The starting design was a 73-residue minibinder that lay with its third and fifth helices against a largely helical surface of its target, an anti-sigma factor antagonist from Spirochaetia.

Target sequence: MQIEVRNLERASILNLKGRLDLEHVARLSESVMEALNRSQKYIVLNMIDVTDISSTGIGRILQLSRECESRGAALALSDPSAVVEYVLDLARLKDIFQIYASDQEALEKLQR

Starting design: SRFREFLRRNPKFKDFSRRILRFIEHLYDALEDNGFSEDFLDRFLDSLANAENEDDAYEAADEYLDVLLRRVR

Co-folded model of the target and the binder:
């Protein structure tokens, strides 16, 4: 899994590419924690290029969302790929996460 | 429902966040919808009953989500 990071004034956009599974969740955690250490208030996980997601990947995102909340930040998902949409729907998780159709929509809704 | 009755019998969950409560309820429903037996669902509820905090509940849920995804994928 590759992560491309774009740092904005109060937000970080993390473009996730590839598989989000046991072997790759550590990289996700490192990137999110780095954004939190930069005092970012909004973290957006762009998932347009996520090719697969496992239960471990989902669990890590949940854990990171809780960590963001504990630090006064918010975490959202944007632009989920077809496979991510399928898994979230199958597991009935779409209302567990803040999910938006685009990075811009996520930023607008989070920065209220 | 069996899940709502479970929550009534385990008042500790009233102090859990809405997110974890929605997650475990939705996972219970997904397991039921995908043909897991009542005995299997009871094991999920027992694992949740043994959770002492939200982290324990997330760990239990992650295990059962893994089983769900392996069956349907």
């Amino acid at each position: 899994m590759q992560i491309e990071v774009r740092n904005l004034e109060r937000a970080s956009i993390l473009n996730l590419k590839g598989r989000l599974d046991l072997e790759h969740v550590a990289r996700l955690s490192e990137s999110v924690m780095e954004a939190l250490n930069r005092s970012q208030k909004y973290i957006v996980l762009n998932m347009i290029d996520v090719t697969d997601i496992s239960s471990t990947g989902i669990g890590r995102i949940l854990q990171l969302s809780r960590e963001c909340e504990s630090r006064g930040a918010a975490l959202a998902l944007s632009d989920p790929s077809a496979v991510v949409e399928y898994v979230l729907d199958l597991a009935r998780l779409k209302d567990i996460f803040q999910i938006y159709a685009s990075d811009q929509e996520a930023l607008e809704k989070l920065q209220r | 429902s069996r899940f709502r009755e479970f929550l009534r019998r385990n008042p500790k969950f009233k102090d859990f966040s809405r997110r974890i409560l929605r997650f475990i309820e939705h996972l219970y429903d997904a397991l039921e919808d995908n043909g897991f037996s009542e005995d299997f669902l009871d094991r999920f509820l027992d694992s949740l009953a043994n959770a002492e905090n939200e982290d324990d509940a997330y760990e239990a849920a992650d295990e059962y989500l893994d089983v769900l995804l392996r069956r349907v994928r």

All structures and binding effects described here were computed, so they are plausible estimates rather than measurements.

Binder Phe23 rested against target Leu62, Leu93 and Ile96, while binder Leu65, Leu68, Leu69 and Val72 covered target Ile58, Val87, Leu90 and Ala91. Around this nonpolar core, salt bridges joined binder Asp29 and Asp33 to target Arg92, binder Glu54 and Asp55 to target Arg66, and binder Arg19 and Arg73 to target Glu69 and Asp52, respectively.

## Round 1

With His26Ser and Asp29Glu, the design ranked worse than the start. Binder His26 had hydrogen-bonded to target Asp95 and the backbone of Arg92, whose charge binder Asp29 had paired with. The variant could not be placed reliably, so its contacts offered no explanation.

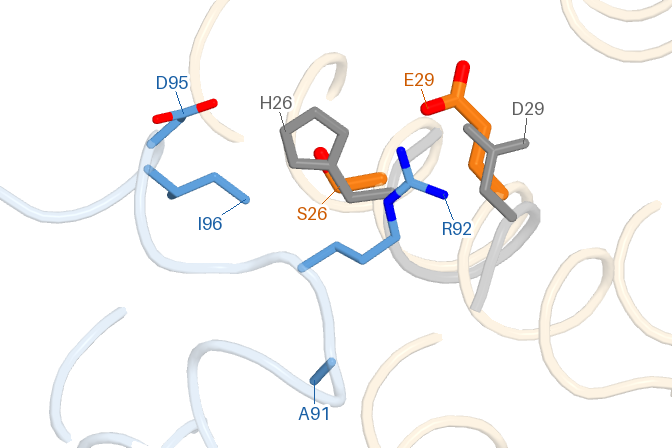
His26Ser and Asp29Glu near target Arg92 and Asp95, with old side chains gray, new ones orange and target residues blue. Here and below, any dashes link polar atoms that lie close in one sampled model; some don't hold up in repeat predictions, and the text doesn't count them.

## Round 2

Arg19Leu, His26Ala and Tyr58Phe left computed binding about level and were not kept. Binder Leu19 and Ala26 gave up polar bonds but still touched the target, and Phe58 lay against target Gly59, Leu62 and Gln63. New packing may have offset the lost bonds.

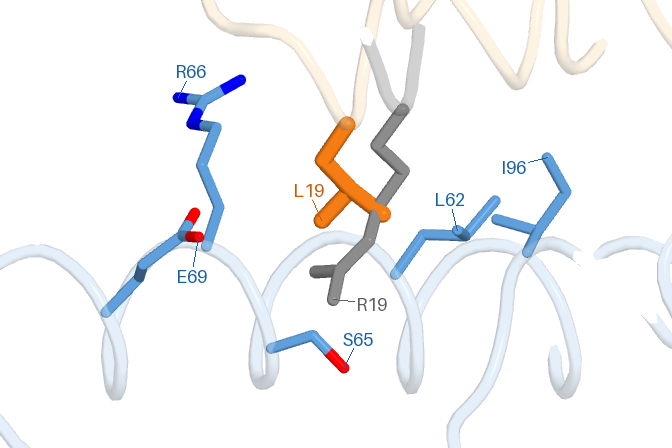
Arg19Leu beside target Leu62, Ser65, Arg66 and Glu69.

## Round 3

Glu54Asp, Leu69Glu and Arg73Tyr were predicted to be very damaging. No dependable pose emerged. Plausibly, binder Glu69 put a charge where leucine had covered nonpolar target Val87, while neutral tyrosine could not maintain the salt bridge to target Asp52.

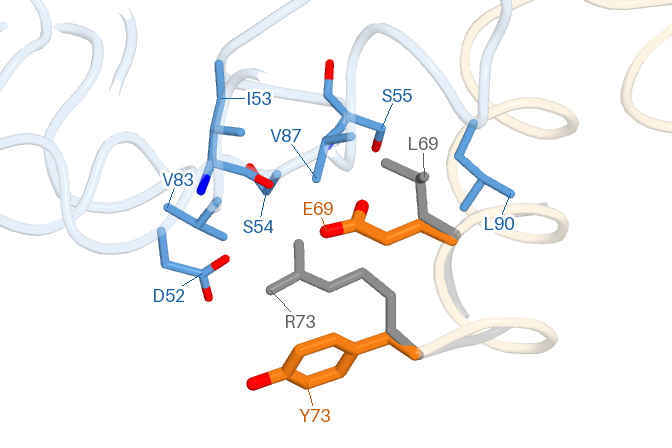
Leu69Glu and Arg73Tyr, overlaid on the earlier pose, near target Asp52, Ser55 and Val87.

## Round 4

Asp29Glu, Phe44Tyr and Leu68Phe ranked far better and gave a new running best. Binder Leu68 had touched target Ala91, and the larger phenylalanine reached Leu90 too. Binder Glu29 only grazed target Arg92, and position 44 made no lasting contact. Fuller coverage of the nonpolar patch seemed the likeliest cause, though no replacement was tested alone.

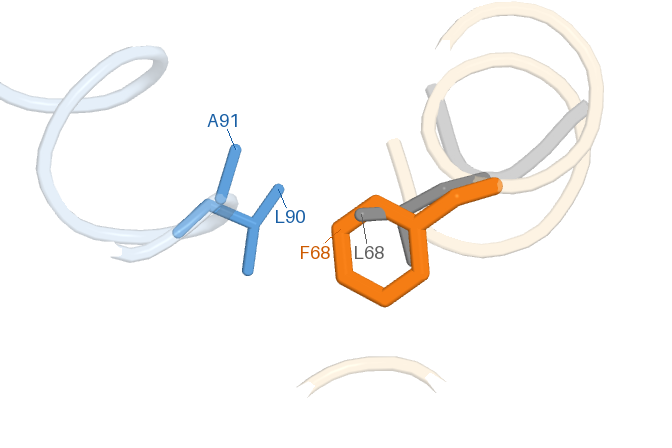
Leu68Phe beside target Leu90 and Ala91.

## Round 5

After Glu29Tyr, Asp55Tyr and Asp66Gln, computed binding went down sharply. Binder Asp55 had formed a salt bridge with target Arg66, and binder Asp66 a hydrogen bond with target Ser55. Disturbing these may have mattered, but the new pose was too uncertain to tell.

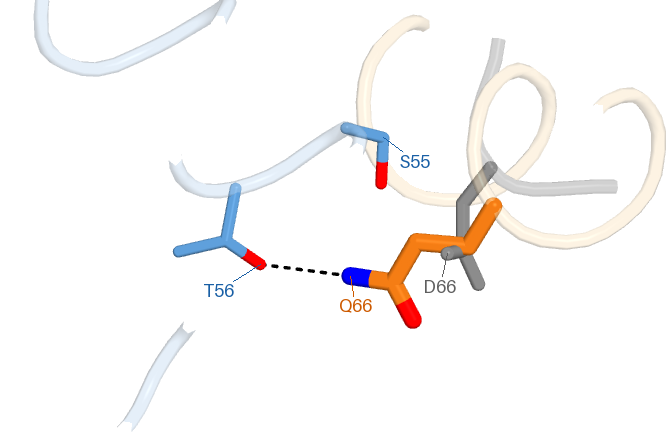
Asp66Gln near target Ser55 and Thr56.

## Round 6

The variant carrying Phe23Gly, Asp55Ser and Asp66Lys ranked far worse. Its placement was also uncertain. Glycine left no side chain to cover target Leu62, Leu93 and Ile96, and the same two binder aspartates were lost again. Either change could have been costly.

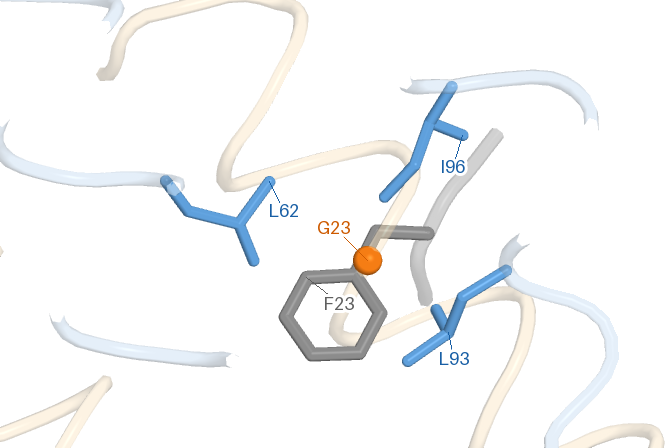
Phe23Gly near target Leu62, Leu93 and Ile96.

## Round 7

Ser17Asp with Tyr58Phe lowered computed binding greatly. Binder Asp17 gained a salt bridge to target Arg66, but binder Asp55 lost its own, and the ring at position 58 left that arginine. The hydrogen bond from binder Asp66 to target Ser55 also disappeared. The added acid may have competed with an existing pairing.

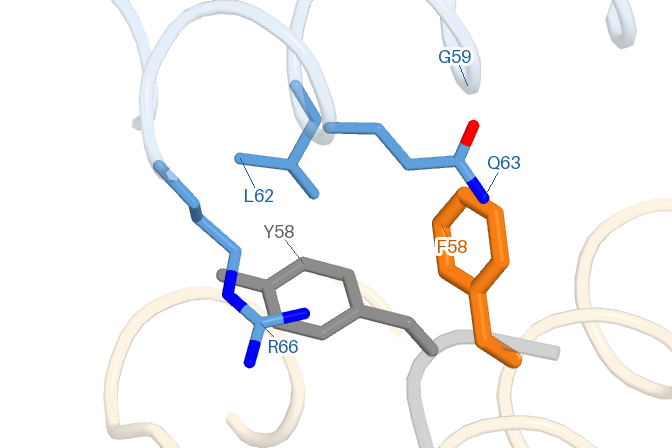
Tyr58Phe among target Gly59, Leu62, Gln63 and Arg66.

## Round 8

Arg22Pro, Val72Tyr and Arg73His ranked far worse. Binder Tyr72 added a backbone hydrogen bond to target Tyr86, but binder His73 held target Asp52 by a hydrogen bond instead of a salt bridge. Proline, which lacks a backbone amide hydrogen, may also have strained the binder's third helix.

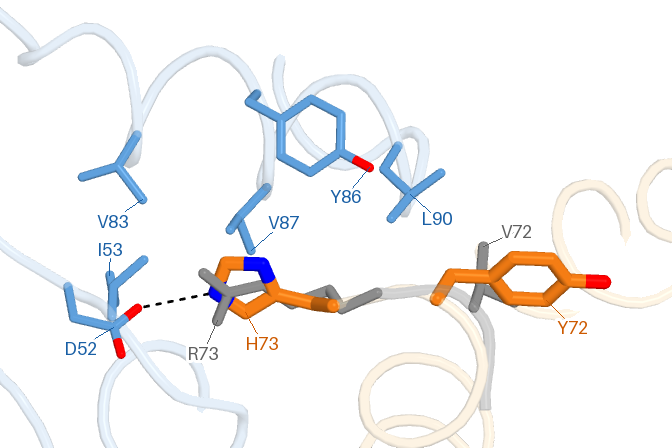
Arg73His and Val72Tyr near target Asp52, Tyr86, Val87 and Leu90.

## Round 9

For Arg19Leu, Glu29Asp and Glu59Arg, the predicted damage was large. Binder Leu19 kept packing but forfeited the salt bridge to target Glu69, binder Asp29 touched target Arg92, and binder Arg59 found no stable partner. Binder Arg73 also lost its hydrogen bond to the target Ile53 backbone. These shifts did not clearly explain so large a drop.

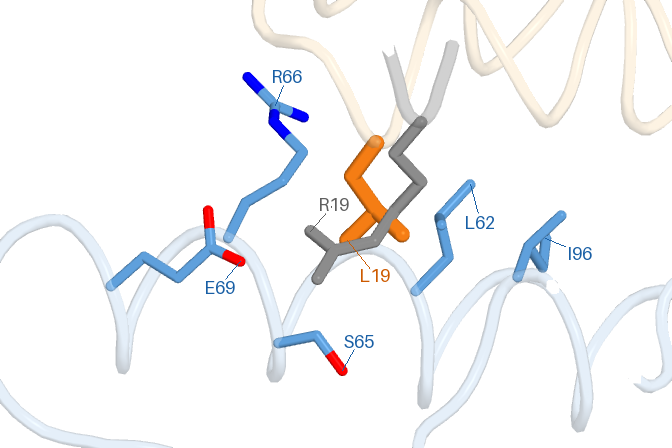
Arg19Leu near target Leu62, Ser65, Glu69 and Ile96.

## Round 10

With Asp33Glu and Asp62Ile, computed binding went up, and both were carried forward. Binder Asp62 had only brushed target Ser55 and Gly59, whereas isoleucine settled against both, probably suiting the space these small residues leave. Binder Glu33 retained the salt bridge to target Arg92, and binder Glu29 now joined it. Either replacement could have contributed.

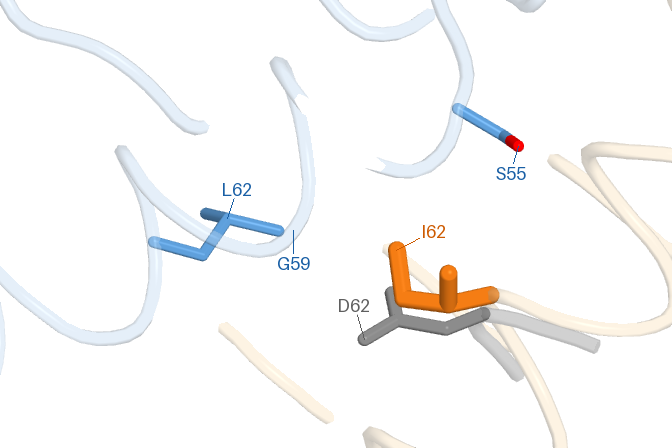
Asp62Ile beside target Ser55, Gly59 and Leu62.

## Round 11

Glu29Trp, Glu33Trp and Arg73Trp ranked far worse than the new running best. Binder Trp73 spread over target Val83, Tyr86 and Val87, but the salt bridges to target Asp52 and Arg92 were gone. Aromatic bulk appeared to be a poor substitute for complementary charge.

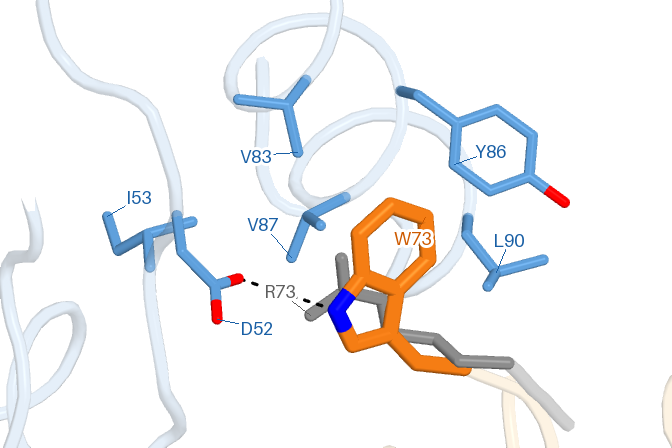
Arg73Trp near target Asp52, Val83, Tyr86 and Val87.

## Round 12

Together, Arg19Gln, Phe68Tyr and Leu69Thr were predicted to be strongly damaging. Binder Gln19 lost the salt bridge to target Glu69, and the smaller, polar Thr69 no longer reached target Val87. Binder Tyr68 added a hydrogen bond to the target Leu90 backbone, apparently too little to compensate.

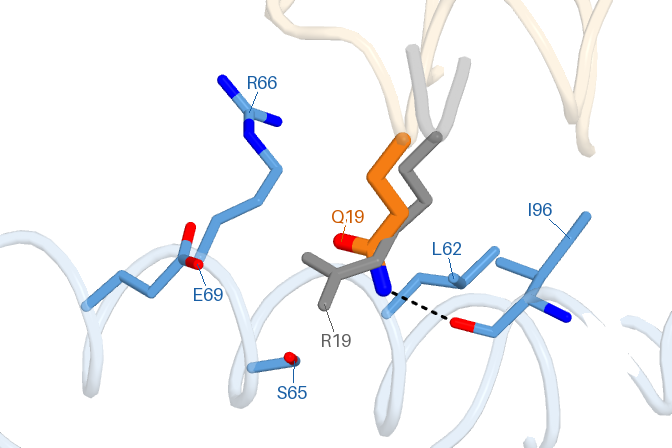
Arg19Gln beside target Leu62, Glu69 and Ile96.

## Round 13

Phe23Tyr, Glu29Gln and Tyr58His sent computed binding far down. Binder Tyr23 lost touch with target Ile96, binder Gln29 reduced a salt bridge with target Arg92 to a hydrogen bond, and binder His58 bonded to the target Gly59 backbone. The more polar rings may have been costly to bury against target Leu62.

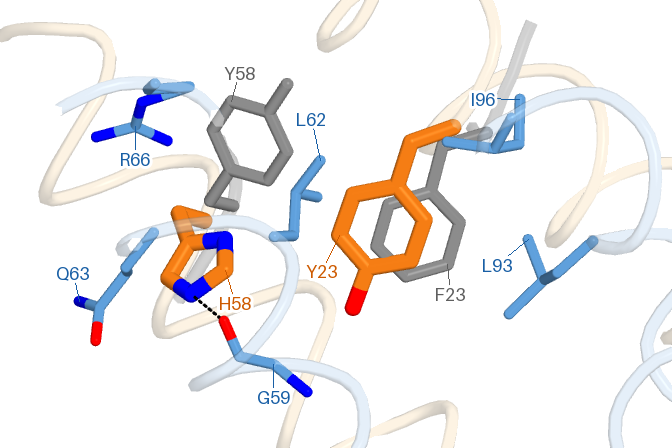
Tyr58His and Phe23Tyr near target Gly59, Leu62, Leu93 and Ile96.

## Round 14

Arg19Leu, Leu41Ile and Tyr58Phe were predicted to be advantageous and entered the running best. Binder Leu19 traded its polar bonds for packing across target Leu62, Ser65 and Ile96, while binder Phe58 shifted from target Arg66 toward Gly59 and Gln63. Binder Ile41 stayed off the interface. A nonpolar cover around target Leu62 may have helped, but both interface replacements had appeared in level or much poorer variants, so any benefit seemed to depend on context.

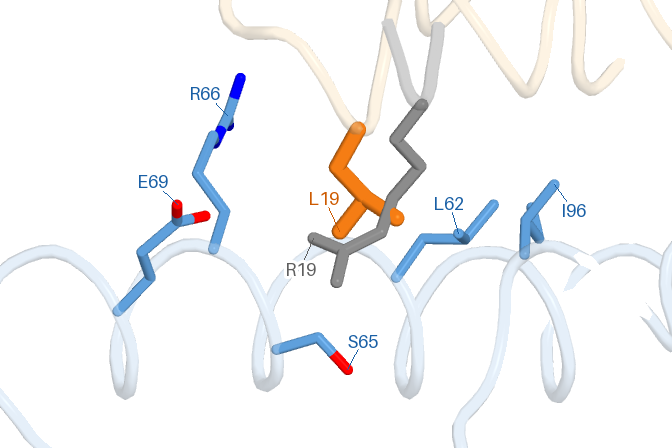
Arg19Leu among target Leu62, Ser65 and Ile96.

## Round 15

Introducing Phe23His, Glu33Leu and Phe58Ile made the design rank worse. Binder Leu33 could not form a salt bridge with target Arg92, and binder Ile58 no longer reached target Leu62. Binder His23 still touched target Leu62 and Leu93, though its polar ring probably suited them less.

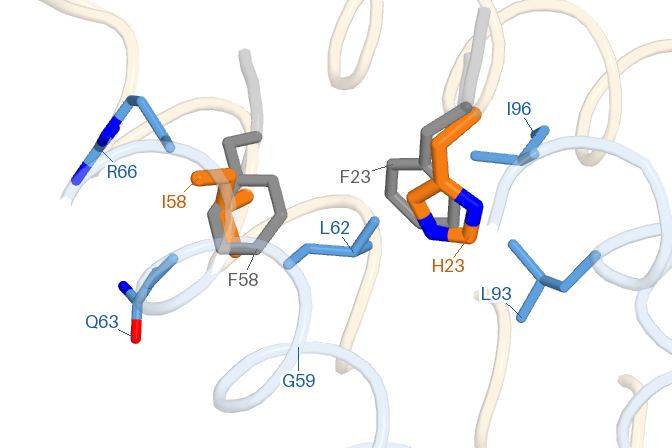
Phe58Ile and Phe23His near target Gly59, Leu62, Gln63 and Leu93.

## Round 16

Arg18Ser, His26Ser and Val67Ile were predicted to be tolerated, leaving the running best unchanged. Binder Ser26 lost contact with target Ile96 but hydrogen-bonded to the target Arg92 backbone, perhaps an even exchange. Binder positions 18 and 67 made no persistent target contact before or after.

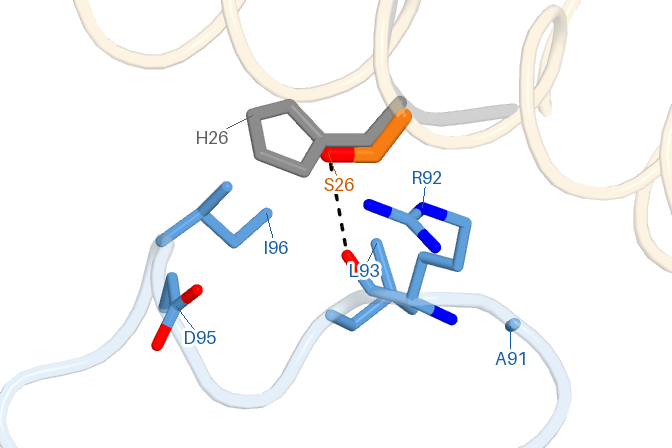
His26Ser beside target Arg92, Asp95 and Ile96.

## Round 17

With Arg22Phe, Glu29Gly and Glu54Asp, computed binding went down. Binder Phe22 lay against target Asp95 and Ile96 without arginine's hydrogen bond to the Asp95 backbone, and binder Gly29 gave up the salt bridge to target Arg92. Binder Asp54 still paired with target Arg66, making the other two replacements likelier causes.

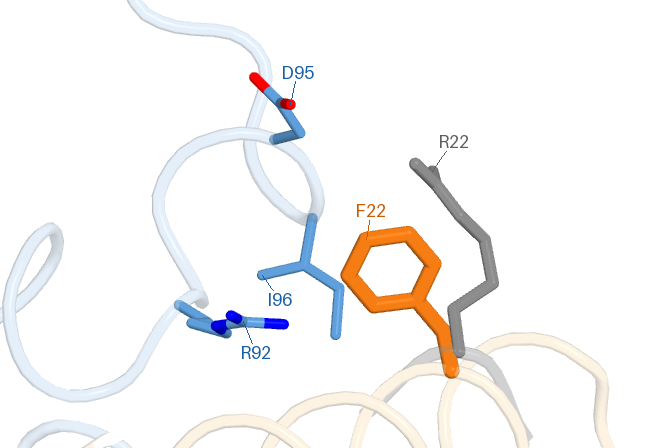
Arg22Phe near target Arg92, Asp95 and Ile96.

## The resulting design

The design from round 14 was the overall best and ranked far better than the start. It carried Arg19Leu, Asp29Glu, Asp33Glu, Leu41Ile, Phe44Tyr, Tyr58Phe, Asp62Ile and Leu68Phe, and its interface was predicted with confidence.

Final sequence: SRFREFLRRNPKFKDFSRLILRFIEHLYEALEENGFSEDFIDRYLDSLANAENEDDAFEAAIEYLDVFLRRVR

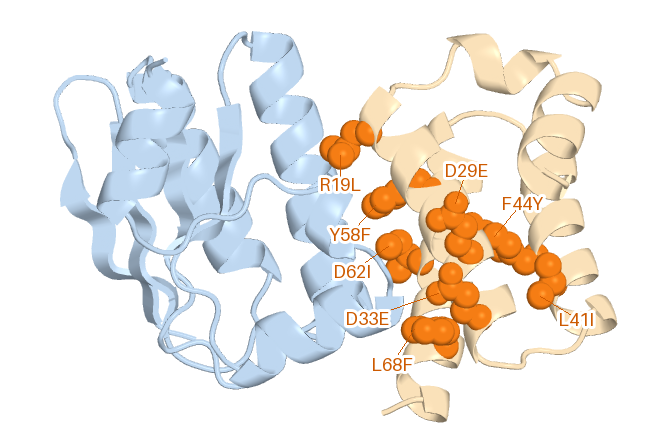
The whole final complex, with the target pale blue, the binder pale orange and side chains differing from the start as orange spheres.

## What the target wants from a binder

Because replacements came in groups, preferences at single positions remained inferences. The predictions favored a broad nonpolar core: binder Phe23 and Phe58 around target Leu62, binder Ile62 over target Ser55 and Gly59, binder Leu65 and Leu69 against target Ile58 and Val87, and binder Phe68 on target Leu90 and Ala91. Leucine at binder position 19, like phenylalanine at 58, was favored only in combination, while position 26 could accept smaller side chains.

At the rim, they favored matched polar groups: glutamates at binder positions 29 and 33 for target Arg92, acids at binder positions 54 and 55 for target Arg66, binder Asp66 for target Ser55, and binder Arg73 for target Asp52. They disfavored designs that exchanged these charges for bulk, put glycine or more polar side chains at binder position 23, made position 69 polar, or placed proline in the third helix.